# Fitting an antibody to a MoaD/ThiS family protein

A proline sits in an exposed loop of the target, flanked by a glutamine and two valines. It belongs to a MoaD/ThiS family protein from a Planctomycetaceae bacterium, and the binder facing it is an antibody Fv.

Target: MANVTFHLEAQLRHLAQADQTTLELPEGASLIEGLQQLASKQPELAKYLVDADNNVQRSLLIVLNNQPVVPSDAAKHALNDGAEVVLLPPISGG

Starting design: VH: EVQLVESGGGLVQPGGSLRLSCVASGLTFDLGPMSWVRQAPGKGLEWVSAINGYEDSTYYSDSVKGRFTISRDSSMNTLYLQMDSLRVEDTAVYFCARSPYDEDSPLYAFIFNFAYWGQGTLVTVSS VL: QSVVTQPPSVSAAPGQKVTISCSGGSFNSRLIFVSWYQQLPGTAPKLLIYDNNKRPSGIPDRFSGSKSGTSATLDITGLQTGDEADYYCGTSDLSLITHVFGGGTKLTVL

Co-folded model of the target and the binder:
Amino acid sequence: MANVTFHLEAQLRHLAQADQTTLELPEGASLIEGLQQLASKQPELAKYLVDADNNVQRSLLIVLNNQPVVPSDAAKHALNDGAEVVLLPPISGG
Amino acid sequence: EVQLVESGGGLVQPGGSLRLSCVASGLTFDLGPMSWVRQAPGKGLEWVSAINGYEDSTYYSDSVKGRFTISRDSSMNTLYLQMDSLRVEDTAVYFCARSPYDEDSPLYAFIFNFAYWGQGTLVTVSS
Amino acid sequence: QSVVTQPPSVSAAPGQKVTISCSGGSFNSRLIFVSWYQQLPGTAPKLLIYDNNKRPSGIPDRFSGSKSGTSATLDITGLQTGDEADYYCGTSDLSLITHVFGGGTKLTVL
Repeated sequence: MANVTFHLEAQLRHLAQADQTTLELPEGASLIEGLQQLASKQPELAKYLVDADNNVQRSLLIVLNNQPVVPSDAAKHALNDGAEVVLLPPISGG
Repeated sequence: EVQLVESGGGLVQPGGSLRLSCVASGLTFDLGPMSWVRQAPGKGLEWVSAINGYEDSTYYSDSVKGRFTISRDSSMNTLYLQMDSLRVEDTAVYFCARSPYDEDSPLYAFIFNFAYWGQGTLVTVSS
Repeated sequence: QSVVTQPPSVSAAPGQKVTISCSGGSFNSRLIFVSWYQQLPGTAPKLLIYDNNKRPSGIPDRFSGSKSGTSATLDITGLQTGDEADYYCGTSDLSLITHVFGGGTKLTVL
């Protein structure tokens, strides 16, 4: 099992009433699997994380271990033990 | 080949106004952020303002907020900086710079990696 | 605006290594992304490193960047006389949507 920390920023922090949450995931779980599990365990976040087809929301801003990751690549990134995932919803201008 | 060419610099008195332009060429249809960065004579770089391809959102450094307005022509190749209430400390070479937009994600609309630069236009504010 | 600090100057001989540091109070944030720029005299800056440690195409691997703790570094190995320039770090803050440059470092190759 891998412990993965999700840092929740902006509106996500408000909705979760928390700055972060940690999930235990199977070894070798992908980022998309991690996001799907987070959405399942915290339904108040779900519509910002995944779409109706359970794909990662294209507008979600993701930083994995200090590296930007685009939603379309989420299946390609493994979540190792101690992984840190920062999540922001889309930022409107102004 | 990407080229950025700034114009509109010149001499202006404190309290005056200037509008800078940056004409881009060689760009594909790319939504990456464009910025103004300035460098006072003999000094370092200072980020001034940006406009991104994601909803045309605008951002400003604290030193210019409320006085400068960034915009772009949606038909396209031109970035503008309207500079009002100019001060002596605004004296600098003003560069147009562009960050690449690497994917479908809006994340890179908010991270400024200045990959392309113009050669700058000089603004002098003095009485 | 945040202050981003660099040493004013560094020097080393041809063939040697130099490290240029960049620091600020918020550098331990996961929302800060560092880029590095070379500015030769009389020219516009040139991007060397982006996203903390990535090199654009055409930048040789003797330039490398890292970010750790409260600071970031640019390492230049195999110094050449043509590396003599001013070097700037830039920080993008994803929480504020701002960018702040360090004060710059003059590299002299002796």

Every structure here is modelled, and every effect on binding comes from a calculation rather than an experiment. Numbering runs sequentially along each chain, without an antibody numbering scheme. Each step starts from the best design so far.

## The rim near the target's tail

Problem: Light I97 packs on target I91, while light H99 has no steady contact. How does light I97->G + H99->Y affect predicted recognition?

Solution: Recognition improves, and both replacements are kept. Neither new residue steadily touches the target, but heavy L107 gains target V69 and V70. The benefit may come from an indirect shift in fit.

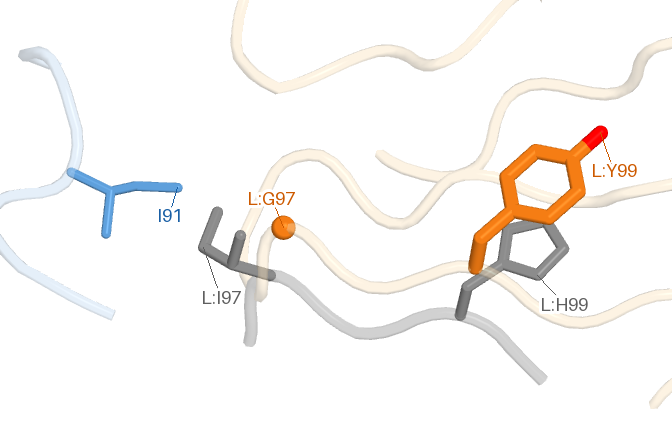
Light I97->G + H99->Y near target I91, with old side chains gray, new ones orange and target residues blue. Here and below, any dashes link polar atoms that lie close in one sampled model; the text follows the consensus of the predictions, so the two can differ.

Problem: Heavy S57 lies against target G93, and heavy S105 against target V70. Is predicted binding better after heavy S57->L + S105->D?

Solution: No, it is far worse, so neither stays. The model cannot place the binder reliably, leaving no contacts to explain the result.

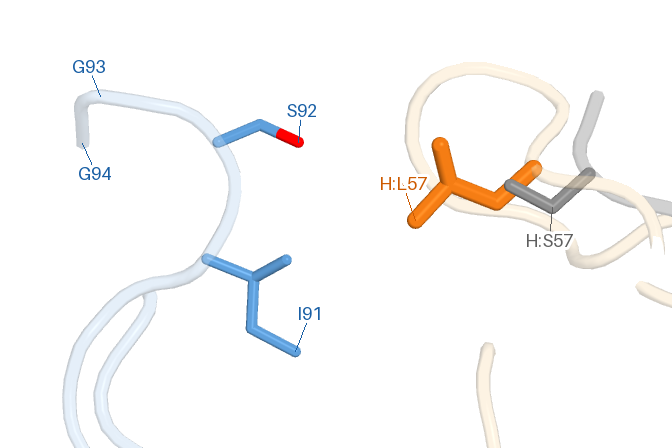
Heavy S57->L with target I91, S92, G93 and G94.

Problem: Light D51 has a backbone hydrogen bond to target Q67 and packs on target P68. Light S95 grazes target I91, and heavy T58 has no steady contact. Does heavy T58->L + light D51->L + light S95->F improve predicted binding?

Solution: No, it makes it much worse, and the set is dropped. Light F95 reaches target A10, L88 and I91, while heavy L58 brushes the tail. However, light L51 loses the hydrogen bond, and heavy CDR-H3 loses contacts with target P68, V69 and V70. Disturbing that loop may outweigh the added packing.

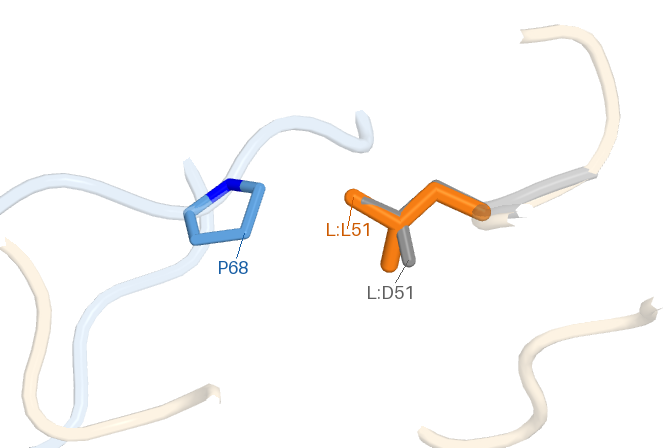
Light D51->L beside target P68, with the old binder laid onto the new pose.

## CDR-H3 and its neighbouring loops

Problem: Heavy P106 rests on target S59 and P90, light F33 rests on target V63 and P68, and heavy G32 has no steady contact. What does heavy G32->I + heavy P106->W + light F33->L do to predicted recognition?

Solution: Recognition improves, and all three carry forward. Heavy W106 keeps target S59, light L33 keeps target P68, and heavy I32 stays clear. Light R30 gains a hydrogen bond to target H7, and light L31 packs on target V86. These gains may offset the lost salt bridge between heavy D104 and target R58, though no single replacement can take the credit.

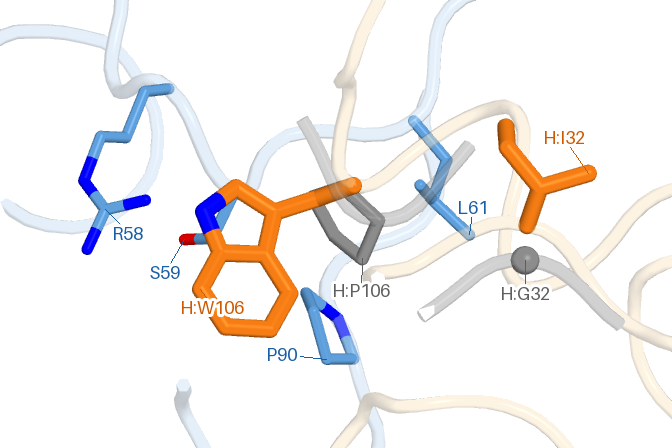
Heavy P106->W + G32->I with target R58, S59, L61 and P90.

Problem: Heavy P33, D102 and N113 have no steady contact with the target. Is binding expected to be better after heavy P33->A + D102->E + N113->H?

Solution: No, it is far worse, and all are discarded. The new residues also stay clear, yet heavy L107 loses target L61 and V69. The originals may help hold CDR-H3 in shape.

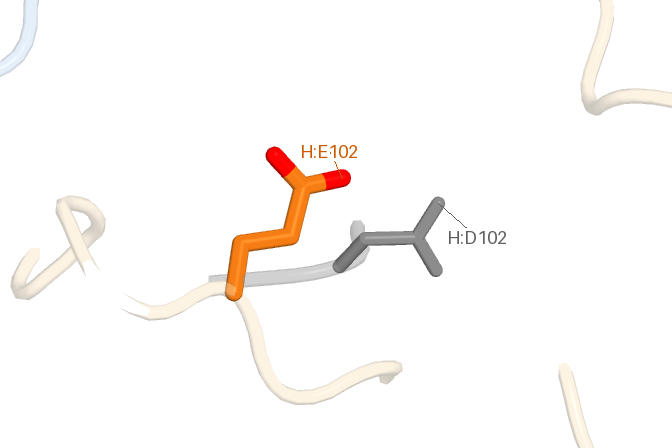
Heavy D102->E, with no target residue close enough to draw.

Problem: Light N53 hydrogen-bonds to target Q67, while heavy F29 makes no steady contact. Does heavy F29->S + light N53->S improve predicted binding?

Solution: Yes, and both are kept. Light S53 preserves the bond with a smaller polar side chain, and heavy S29 stays clear. Heavy Y59 now packs on target G93, a possible source of the gain.

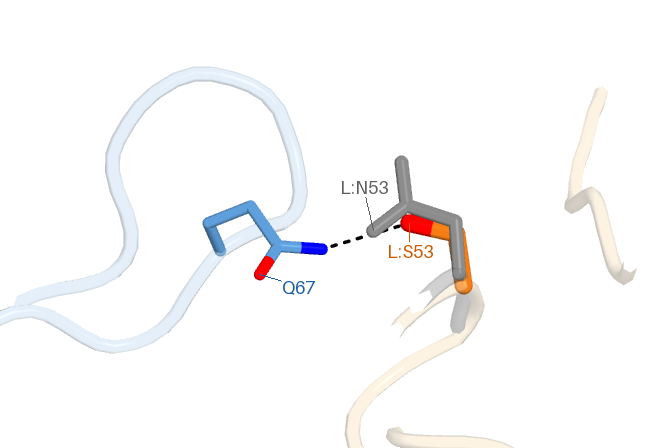
Light N53->S beside target Q67.

## The nonpolar patch and its edges

Problem: Heavy F110 covers target L61, P90 and I91, heavy Y54 touches target P90, and light G97 has no steady contact. How does predicted recognition respond to heavy Y54->N + heavy F110->L + light G97->D?

Solution: Recognition suffers badly, so the set is dropped. Heavy L110 keeps target L61 and I91, heavy N54 only grazes target I91, and light D97 stays clear. Neither heavy position now covers target P90, which may explain the decline.

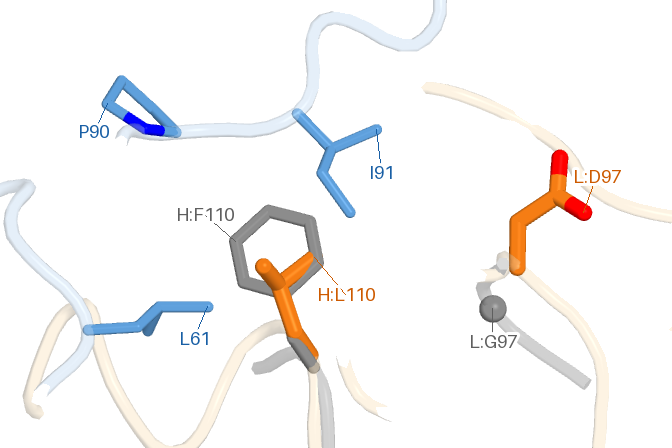
Heavy F110->L + light G97->D with target L61, P90 and I91.

Problem: Heavy Y59 packs on target G93, and light L33 on target P68. Is modelled binding better after heavy Y59->F + light L33->M?

Solution: No, it is worse, and neither stays. Light M33 adds target V63, but heavy F59 leaves target G93 and light R30 loses its bond to target H7. Those losses seem to outweigh the gain.

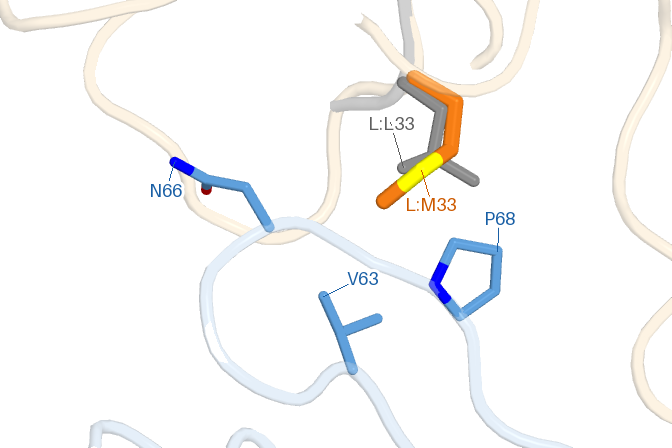
Light L33->M with target V63, N66 and P68.

Problem: Light L94 skims target V63, L88 and I91, while heavy Y59 meets target G93. Does heavy Y59->M + light L94->Y improve predicted binding?

Solution: No, it makes it much worse, and both are discarded. Light Y94 packs on target V63 and L88, but heavy F110 loses target P90 and I91, and heavy M59 misses the tail. The bulky tyrosine may push neighbouring loops out of position.

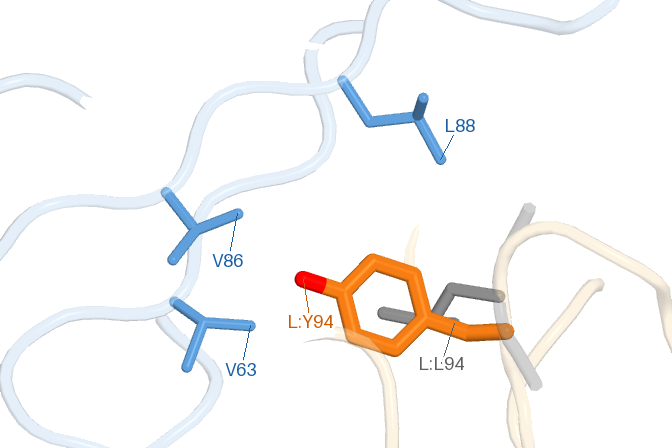
Light L94->Y with target V63, V86 and L88.

Problem: Heavy S105 packs on target V70. Light L94 skims the patch, and light L96 grazes target I91. What is the predicted effect of heavy S105->E + light L94->M + light L96->I on recognition?

Solution: Recognition looks essentially the same, and the best design so far stands. Heavy E105 keeps target V70, and light M94 packs on target L61 and V63, while light I96 and heavy F110 lose target I91. Gains and losses may cancel.

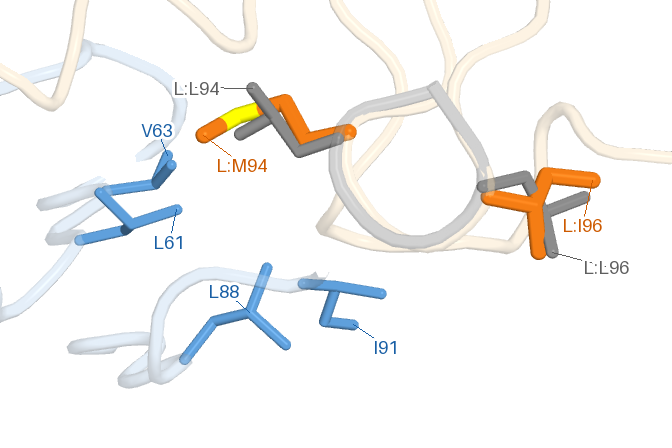
Light L94->M + L96->I with target L61, V63, L88 and I91.

## Around the target's proline loop

Problem: Heavy Y108 packs on target V70, and heavy I111 on target P68. Is predicted binding better after heavy Y108->R + I111->L?

Solution: No, it is far worse, so neither stays. Heavy L111 retains target P68, but heavy R108 hardly reaches target V70. Heavy F110 also loses target P90. A charged, flexible arginine probably covers valine less well than an aromatic ring does.

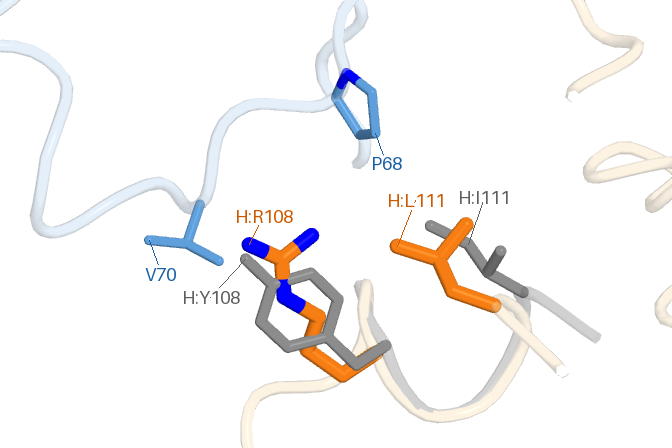
Heavy Y108->R + I111->L with target P68 and V70.

Problem: Heavy E103 brushes target V70 and S72, and light D51 contacts target Q67 and P68. Does heavy E103->D + light D51->V improve predicted binding?

Solution: No, it makes it much worse, and the pair is dropped. The shorter heavy D103 loses touch, while light V51 keeps both the backbone bond and the packing. These contacts hardly explain so large a decline.

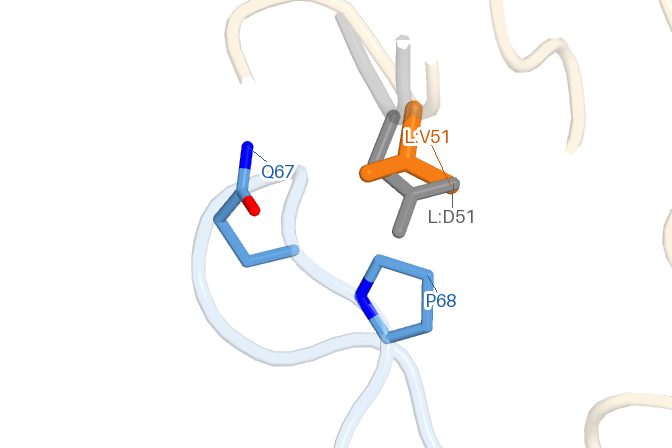
Light D51->V with target Q67 and P68.

Problem: Heavy F110 covers target L61, P90 and I91, heavy E103 brushes target V70 and S72, and light P56 has no steady contact. How does heavy E103->D + heavy F110->Q + light P56->A affect predicted recognition?

Solution: Recognition suffers greatly, and none is kept. Heavy Q110 merely grazes target P68, heavy D103 and light A56 stay clear, and heavy L107 loses target L61 and P68. Polar glutamine likely suits this patch poorly, although heavy D103 may share the blame.

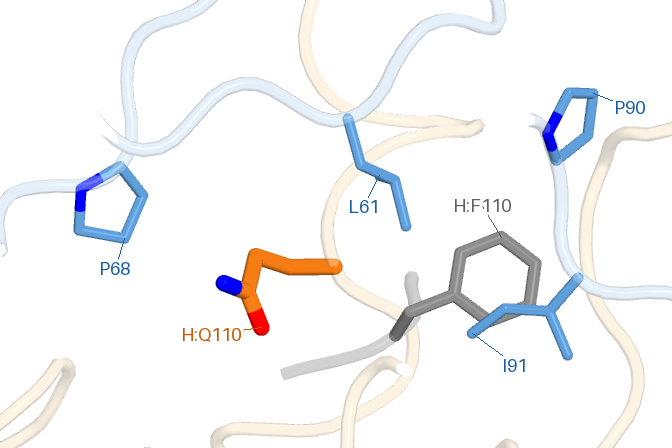
Heavy F110->Q with target L61, P68, P90 and I91.

Problem: Heavy E103 grazes target V70 and S72, heavy Y108 packs on target V70, and light D51 meets target Q67 and P68. Is binding expected to be better after heavy E103->T + heavy Y108->M + light D51->F?

Solution: No, it is far worse, and all are discarded. No dependable bound arrangement emerges, so the cause remains unclear.

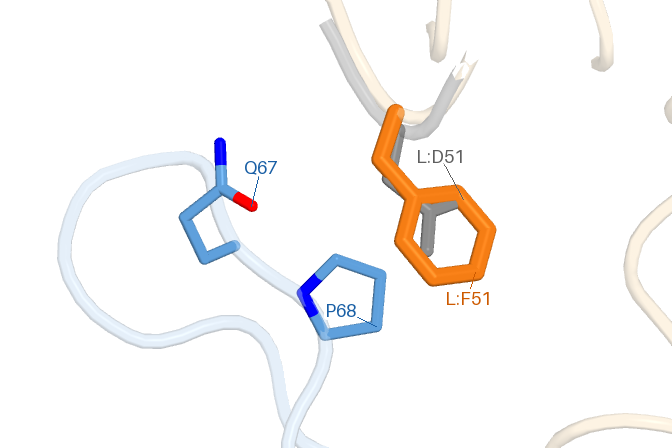
Light D51->F with target Q67 and P68.

Problem: Heavy L107 spans target L61, P68, V69 and V70. Heavy Y54 touches target P90, and light S95 grazes target L88 and I91. Does heavy Y54->L + heavy L107->M + light S95->F improve predicted binding?

Solution: Yes, and all three are kept. Heavy M107 trades target V69 and V70 for I62, and heavy L54 loses contact. Light F95 packs on target I91 as heavy F110 releases it. Flexible methionine and the added ring may fit the nonpolar surface better. Light S95->F also appears in an earlier, much poorer design, so its companions seem to matter.

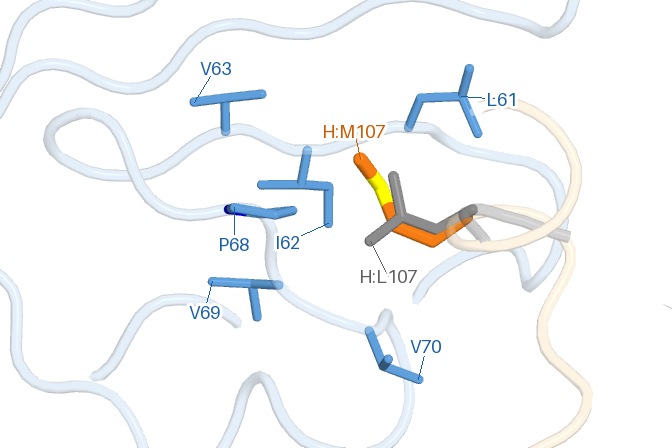
Heavy L107->M with target L61, I62, V63, P68, V69 and V70.

## What the target wants

That step gives the best design overall, with a confidently modelled interface and predicted binding far better than at the start.

Final design: VH: EVQLVESGGGLVQPGGSLRLSCVASGLTSDLIPMSWVRQAPGKGLEWVSAINGLEDSTYYSDSVKGRFTISRDSSMNTLYLQMDSLRVEDTAVYFCARSPYDEDSWMYAFIFNFAYWGQGTLVTVSS VL: QSVVTQPPSVSAAPGQKVTISCSGGSFNSRLILVSWYQQLPGTAPKLLIYDNSKRPSGIPDRFSGSKSGTSATLDITGLQTGDEADYYCGTSDLFLGTYVFGGGTKLTVL

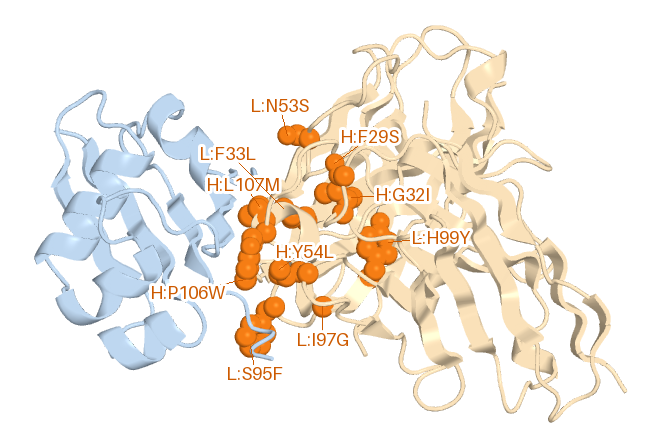
The whole final complex, with the target pale blue, the binder pale orange and changed side chains as orange spheres.

The predictions favor nonpolar cover over target L61, P68, V70, P90 and I91. That means aromatic rings at heavy 106, 108 and 110 and light 95, with aliphatic side chains at heavy 107 and 111 and light 33. At the edge, light L31 covers target V86 and L88, while light R30, N52 and S53 hydrogen-bond to target H7, the N66 backbone and Q67, respectively.

The predictions disfavor designs with a nonpolar residue in place of light D51, a smaller or polar one for heavy F110, tyrosine at light 94, or replacements of heavy Y59, E103 or Y108. They also suggest caution with residues that may support CDR-H3 without touching the target. Because replacements always come in groups, each of these preferences is an inference.